# Substitutions in a minibinder against an Acetobacter type VI secretion-associated protein

Target sequence: MIAPYVGYYGKLPSRGDFLRGGLPDDMNDRLHDWITHQIAGSRERLGDAFEEVWHAAPFWHFTITSGRLSPNCAVTGVWAPSVDKVGRCFPFVLAIVHDPRDVLYRALAPFSDVVRDAIASGKDPDVVDQEITRLCGYPWPSAPPERDIWWLETHSGPQVTLRCALPVDQAFDWLLTTPDRGRGS

Starting binder sequence: SDEALLAKAQAFLDFIKDYDEVTEEQIQYALQMIEEYAEENGEEPSEEFKEIVEETKEVIEER

This is the structural model for those sequences.
Amino acid sequence: MIAPYVGYYGKLPSRGDFLRGGLPDDMNDRLHDWITHQIAGSRERLGDAFEEVWHAAPFWHFTITSGRLSPNCAVTGVWAPSVDKVGRCFPFVLAIVHDPRDVLYRALAPFSDVVRDAIASGKDPDVVDQEITRLCGYPWPSAPPERDIWWLETHSGPQVTLRCALPVDQAFDWLLTTPDRGRGS
Amino acid sequence: SDEALLAKAQAFLDFIKDYDEVTEEQIQYALQMIEEYAEENGEEPSEEFKEIVEETKEVIEER
């Protein structure tokens, strides 16, 4: 049994470079390789619409237990479409690495709020680090799902899910294009 | 924009053709949201959009 820890990989609007914090190097590499391949594919498939689709894309939560990101641990996290300082599209992924027998279901909402604020308000990664430290001082709430699954962070209607470890091709495009009812006019 | 709306509809169609693990309820909800989004923009949907929606409905019936 390991103690859970929180880290991140990706981009925030406050910086021009890839941001890494608290995750093992091999996990950062797996995320990078997967994300870059899928974004390239999505740009080809979505064409001129890609940028608008990306900027409107929803946040997701995920739990991956199959070893795709960590051979020995479960990874439960937040996927957030983001940009860097010059507007290049890349996600910001916040991940909790934990024992697959431990249960962290719905622990993610406060972390999603931190990520959303950092993206929307242009917060520096140091602010993200401070908020992670603060949130890890609180009790860990209820269980995550037993298998690889992604679900929308939000809102009204039936919960939208995708049973997949790391989505590719059409499933990756679905992460970007899923309708988000909470985006009312 | 109309281009983003078309891209979303086409991506959804392509997704459900190949992906069995999405439930019927989720598919119907997603289609309803796509149609509602088009109506909320206050413009008549293009013929391309209508064709994609019709094909999506046919795929749903075959599942």

The site on this type VI secretion-associated protein comprised a helical surface bearing Q170, A171, W174 and T177, a strand from V160 to R163, a loop containing P179 and R181, and an acidic patch at D48 and E52. The 63-residue binder engaged it through two helices and their connecting loop.

All structures and binding changes were computational predictions, unconfirmed by experiment. Each step modified the incumbent, the best design so far, and was compared with it. Substitutions always refer to the binder.

## Step 1: E21R

E21R was predicted to diminish binding. In the binder's connecting loop, E21 had rested against target R163, whereas the variant could not be placed with confidence. Repulsion between the two arginines was a plausible cause. The starting design remained the incumbent.

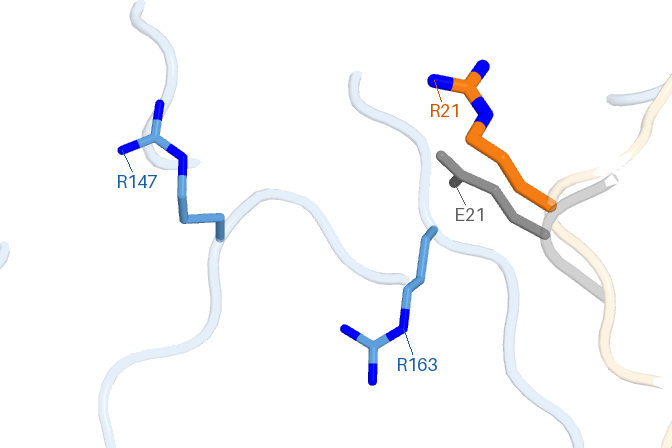
E21R near target R147 and R163, with the old side chain in gray, the new one in orange and target residues in blue. The close-ups each come from a single predicted structure, whose polar contacts are dashed; only those that persist from model to model count as bonds in the text.

## Step 2: Q26N

With Q26N, predicted affinity rose. The shorter amide in helix 2 kept a hydrogen bond to the backbone of target Q159 but lost one to T161, and binder Y19 lost contact with target L162. These losses did not account for the gain. The variant became the incumbent.

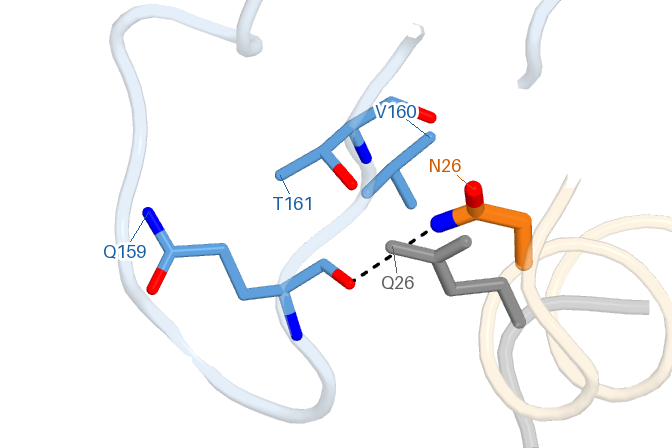
Q26N beside target Q159, V160 and T161.

## Step 3: F12Y, D14N and D18N

Together, F12Y, D14N and D18N were predicted to be neutral. In helix 1, Y12 preserved the phenylalanine's packing against target W174 and added contact with T177, including a hydrogen bond to its backbone. N18 settled against target Q170, which D18 had only grazed, while position 14 stayed peripheral. The added contacts brought no net advantage, and the set was dropped.

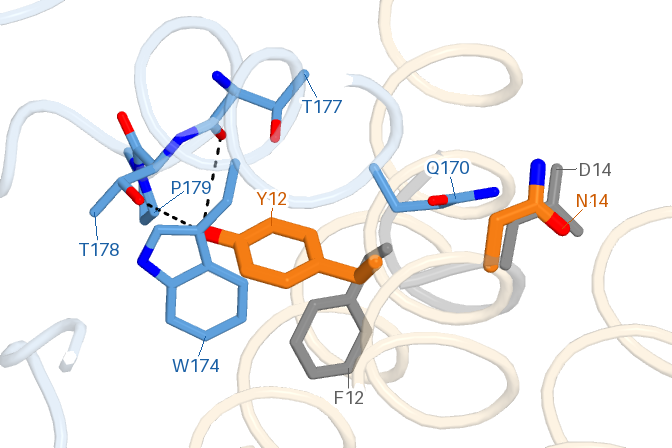
F12Y and D14N with target Q170, W174, T177 and P179.

## Step 4: E3V, A4N and T23N

Predicted affinity fell sharply with E3V, A4N and T23N, and none was kept. Previously, E3 had lain near the like-charged target D48, A4 had packed against E52, and T23 had brushed T161. No reliable binding pose emerged for the variant. Asparagine may have crowded the space that alanine occupied, but the three effects could not be separated.

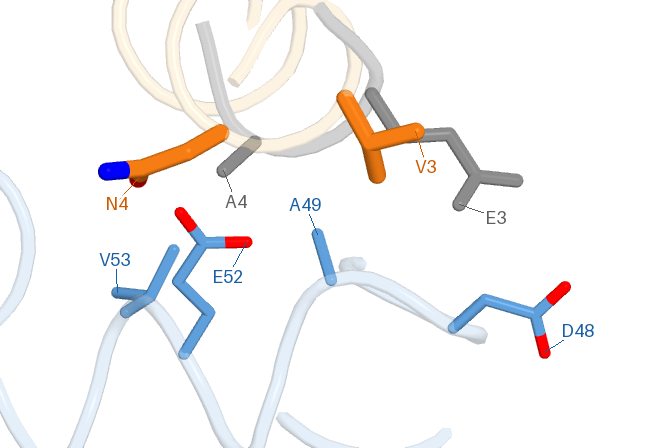
A4N and E3V near target D48, A49, E52 and V53.

## Step 5: A11E, F15H and A30L

The combination of A11E, F15H and A30L was predicted to be strongly deleterious and was discarded. F15 had nestled among target L162, Q170, A171 and W174, A30 had lain against W174 and P179, and A11 had lightly touched L46 and T177. The variant's pose was uncertain. A more polar ring, a new charge or added bulk could each have disrupted this largely nonpolar surface.

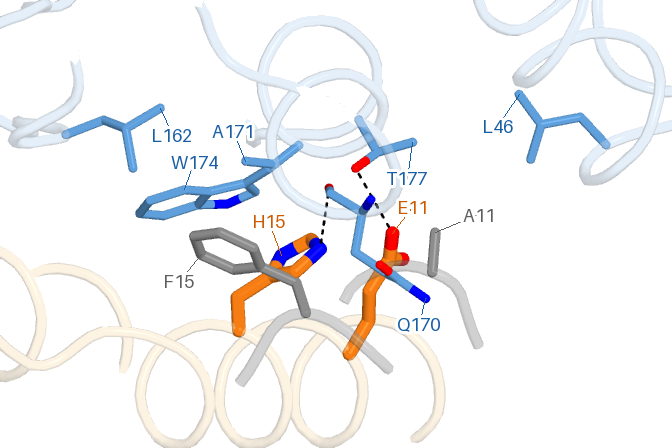
F15H and A11E with target L46, L162, Q170, A171, W174 and T177.

## Step 6: F12Y

Alone, F12Y was predicted to diminish binding and was not retained. Tyrosine still packed against target W174, but without the hydrogen bond seen in step 3, so its hydroxyl may have lacked a partner. Elsewhere, binder A30 lost contact with W174, and binder E36 gained a salt bridge to target R181.

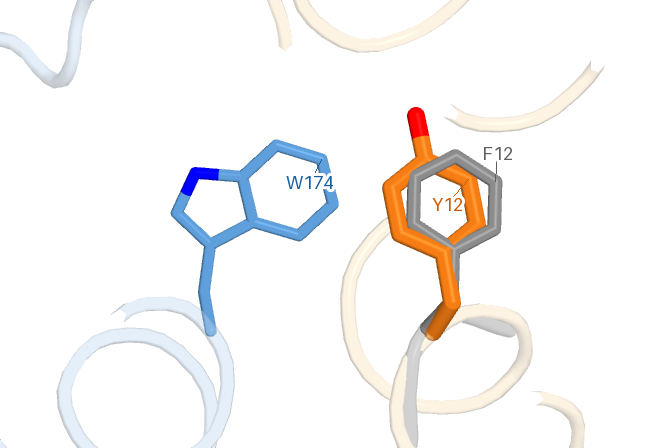
F12Y beside target W174.

## Step 7: F12Q

F12Q was predicted to boost binding. Aromatic packing on target W174 gave way to hydrogen bonds with W174 and T177, including the T177 backbone. A flexible amide that both donates and accepts hydrogen bonds apparently suited these polar groups better than either ring. Binder A11, D18 and Y19 also gained packing on target T177, Q170 and L162, respectively, although A30 lost W174. Q12 joined N26 in the incumbent.

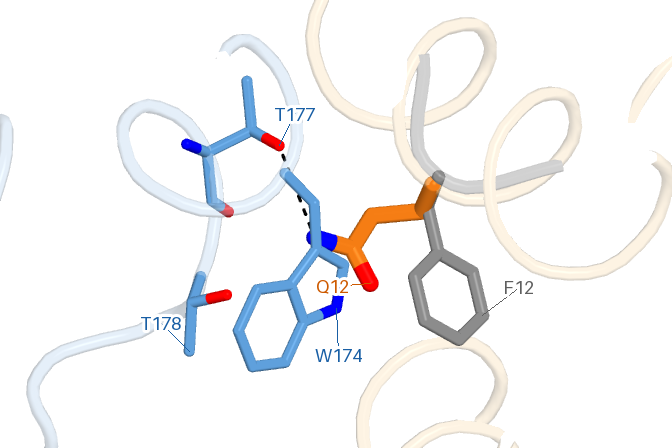
F12Q with target W174, T177 and T178.

## Step 8: Q12A, N26Q and Q32K

Q12A, N26Q and Q32K were predicted to diminish binding greatly. Alanine removed the Q12 hydrogen bonds and scarcely reached target W174, against which Q26 now packed. In helix 2, K32 replaced a hydrogen bond to target R181 with a like-charge encounter, and the salt bridge from binder E36 disappeared. Lost hydrogen bonds and repulsion could both have contributed. The incumbent stood.

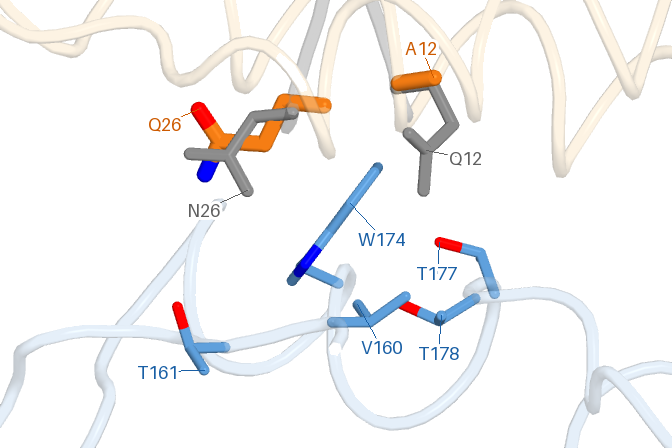
Q12A and N26Q near target V160, T161, W174, T177 and T178.

## Step 9: E3K

E3K left predicted affinity essentially unchanged and was not adopted at this step. Lysine maintained contact with target D48 and removed the pairing of like charges. Solvent may have screened charges at this end of helix 1.

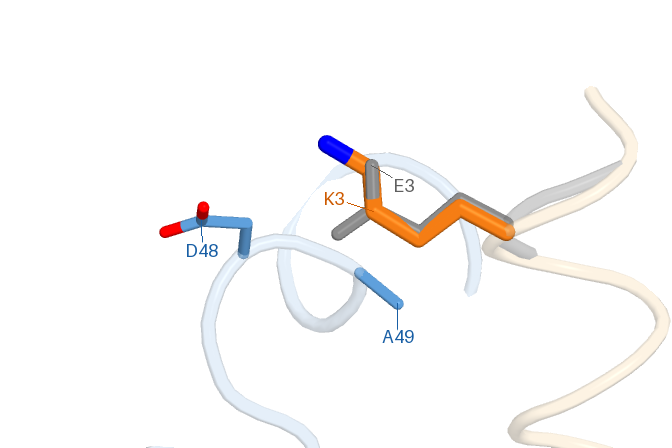
E3K near target D48 and A49.

## Step 10: E3K, Q28E and Q32E

Combining E3K with Q28E and Q32E was predicted to be neutral. K3 formed a salt bridge with target D48, and E32 formed one with R181, to which Q32 had already been hydrogen bonded. Position 28 had no lasting target contact in either form. The new ion pairs may only have repaid the cost of shedding water. The incumbent was unchanged.

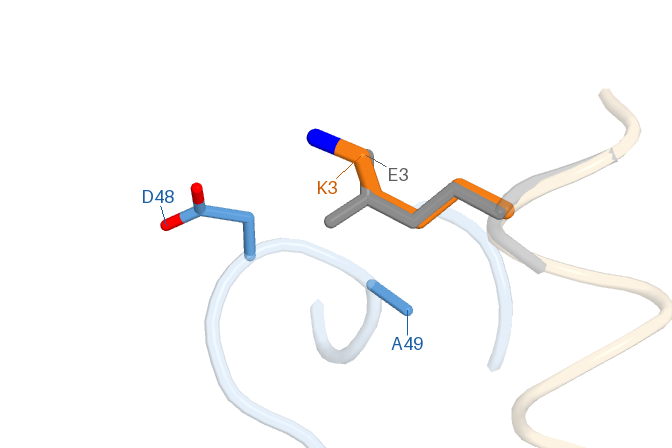
E3K, from the three-substitution variant, with target D48 and A49.

## Step 11: K8I

Predicted affinity fell with K8I, so lysine was kept. In helix 1, K8 had packed against target V53 and T177, whereas isoleucine touched only T177. The long, flexible lysine may have fitted this surface better than a shorter, branched side chain.

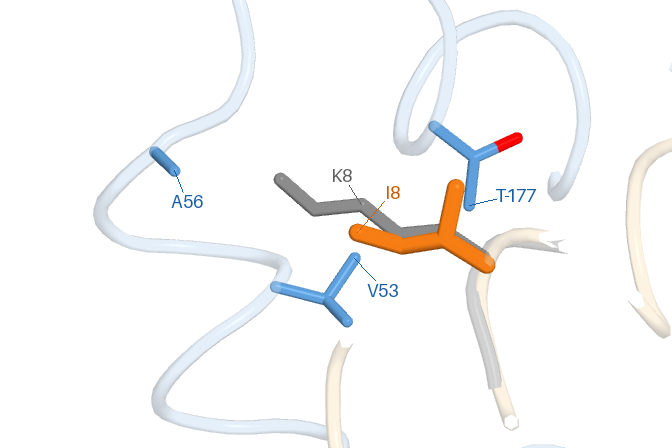
K8I with target V53, A56 and T177.

## Step 12: Y37L

Y37L was predicted to be neutral. Neither side chain at this helix 2 position made persistent contact with the target, consistent with the lack of effect. Y37 stayed.

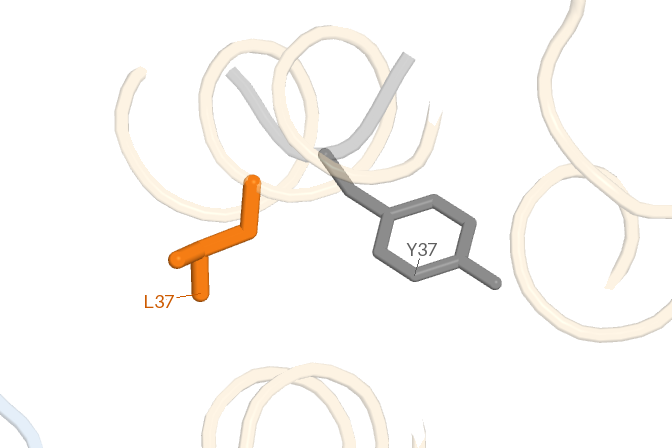
Y37L, with no target residue near enough to be drawn.

## Step 13: Y29I

Predicted affinity held steady with Y29I, which was not carried forward. In helix 2, isoleucine retained the tyrosine's packing on target V160 and P179 but lost T178. Binder D18 and E36 also lost their contacts with target Q170 and R181. An aromatic ring therefore seemed dispensable here.

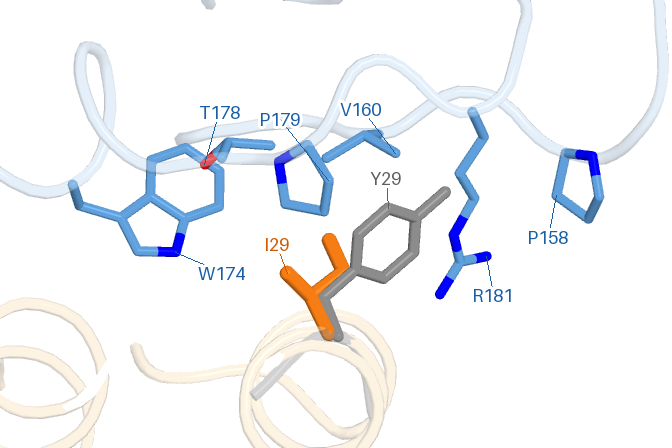
Y29I near target V160, W174, T178 and P179.

## Step 14: E3K, Y29L and M33I

E3K, Y29L and M33I together were predicted to boost binding substantially. K3 lay against target D48 without the glutamate's like charge. L29 kept contact with V160 while giving up T178 and P179, and I33 took over the methionine's packing on P179. Binder Y37 now also reached P179.

Because E3K alone had been predicted to be neutral, the aliphatic residues may have seated helix 2 better, although neither was tested separately. All three substitutions entered the incumbent.

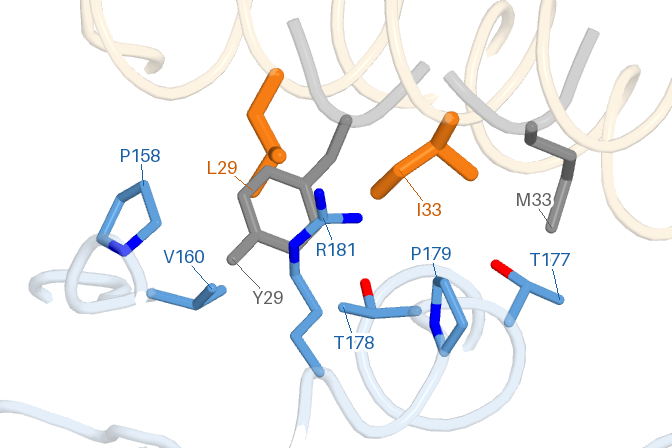
Y29L and M33I with target V160, T178, P179 and R181.

## Step 15: K8I, Q12A and D18N

K8I, Q12A and D18N produced a large fall in predicted affinity and were rejected. I8 retained both target V53 and T177 this time, and N18 still packed on Q170. A12, however, lost the hydrogen bonds to W174, T177 and T178, and binder Y37 lost its contacts with P179 and the T177 backbone. Both variants containing Q12A thus fared much worse, which suggested, without isolating it, a central role for Q12.

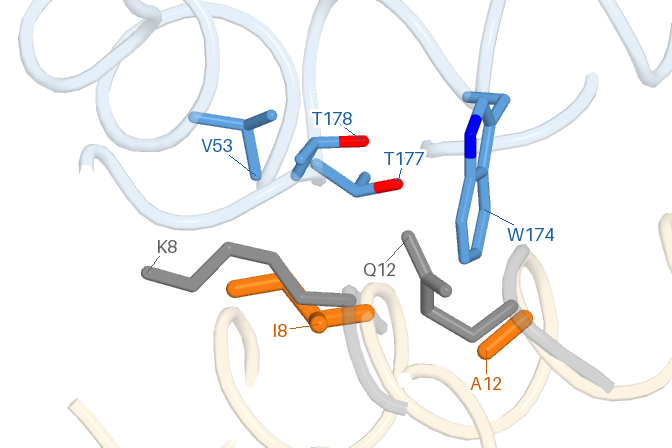
K8I and Q12A with target V53, W174, T177 and T178.

## Step 16: D14L, N26T and E36D

D14L, N26T and E36D were predicted to be deleterious. Position 14 still only skimmed target Q170. T26 packed on W174 in place of the hydrogen bond from N26 to the T161 backbone, and the shorter D36 lost the salt bridge to R181. Either polar loss could have contributed, and the incumbent was retained.

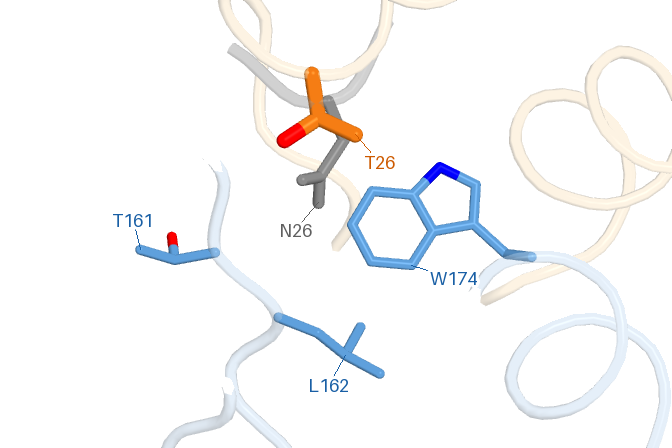
N26T near target T161, L162 and W174.

## Final design and target preferences

The best design came from step 14 and carried E3K, F12Q, Q26N, Y29L and M33I. Its interface was modelled with confidence, and its predicted affinity was far above that of the starting design.

Final binder sequence: SDKALLAKAQAQLDFIKDYDEVTEENIQLALQIIEEYAEENGEEPSEEFKEIVEETKEVIEER

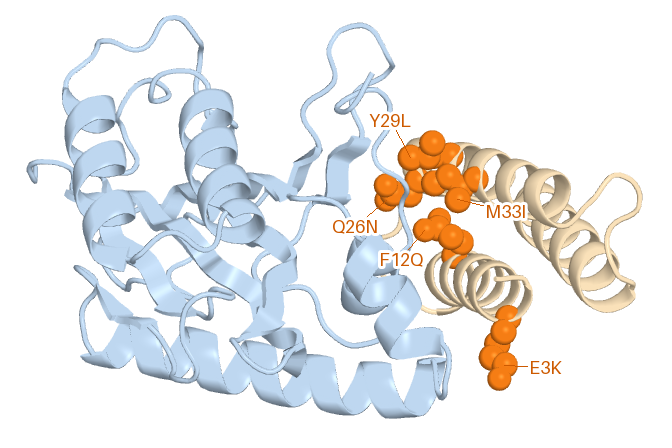
The final complex, with the target in pale blue, the binder in pale orange and side chains differing from the start as orange spheres.

The predictions favored an interface organized around target W174 and T177. Binder position 12 was best served by a hydrogen-bonding glutamine, beside aromatic F15 and Y19 covering target L162 and A171. Position 8 preferred lysine to isoleucine, and position 26 preferred asparagine, which bonded to the target backbone. Aliphatic L29 and I33 jointly suited target V160 and P179, with Y37 also on P179 and E36 reaching R181.

The predictions disfavored arginine at binder position 21, near target R163, and tyrosine alone at position 12. Evidence from combined substitutions also argued for caution over alanine at 12, lysine at 32, histidine at 15 and larger residues at 4, 11 and 30. Adding salt bridges to target D48 and R181 gave no predicted gain.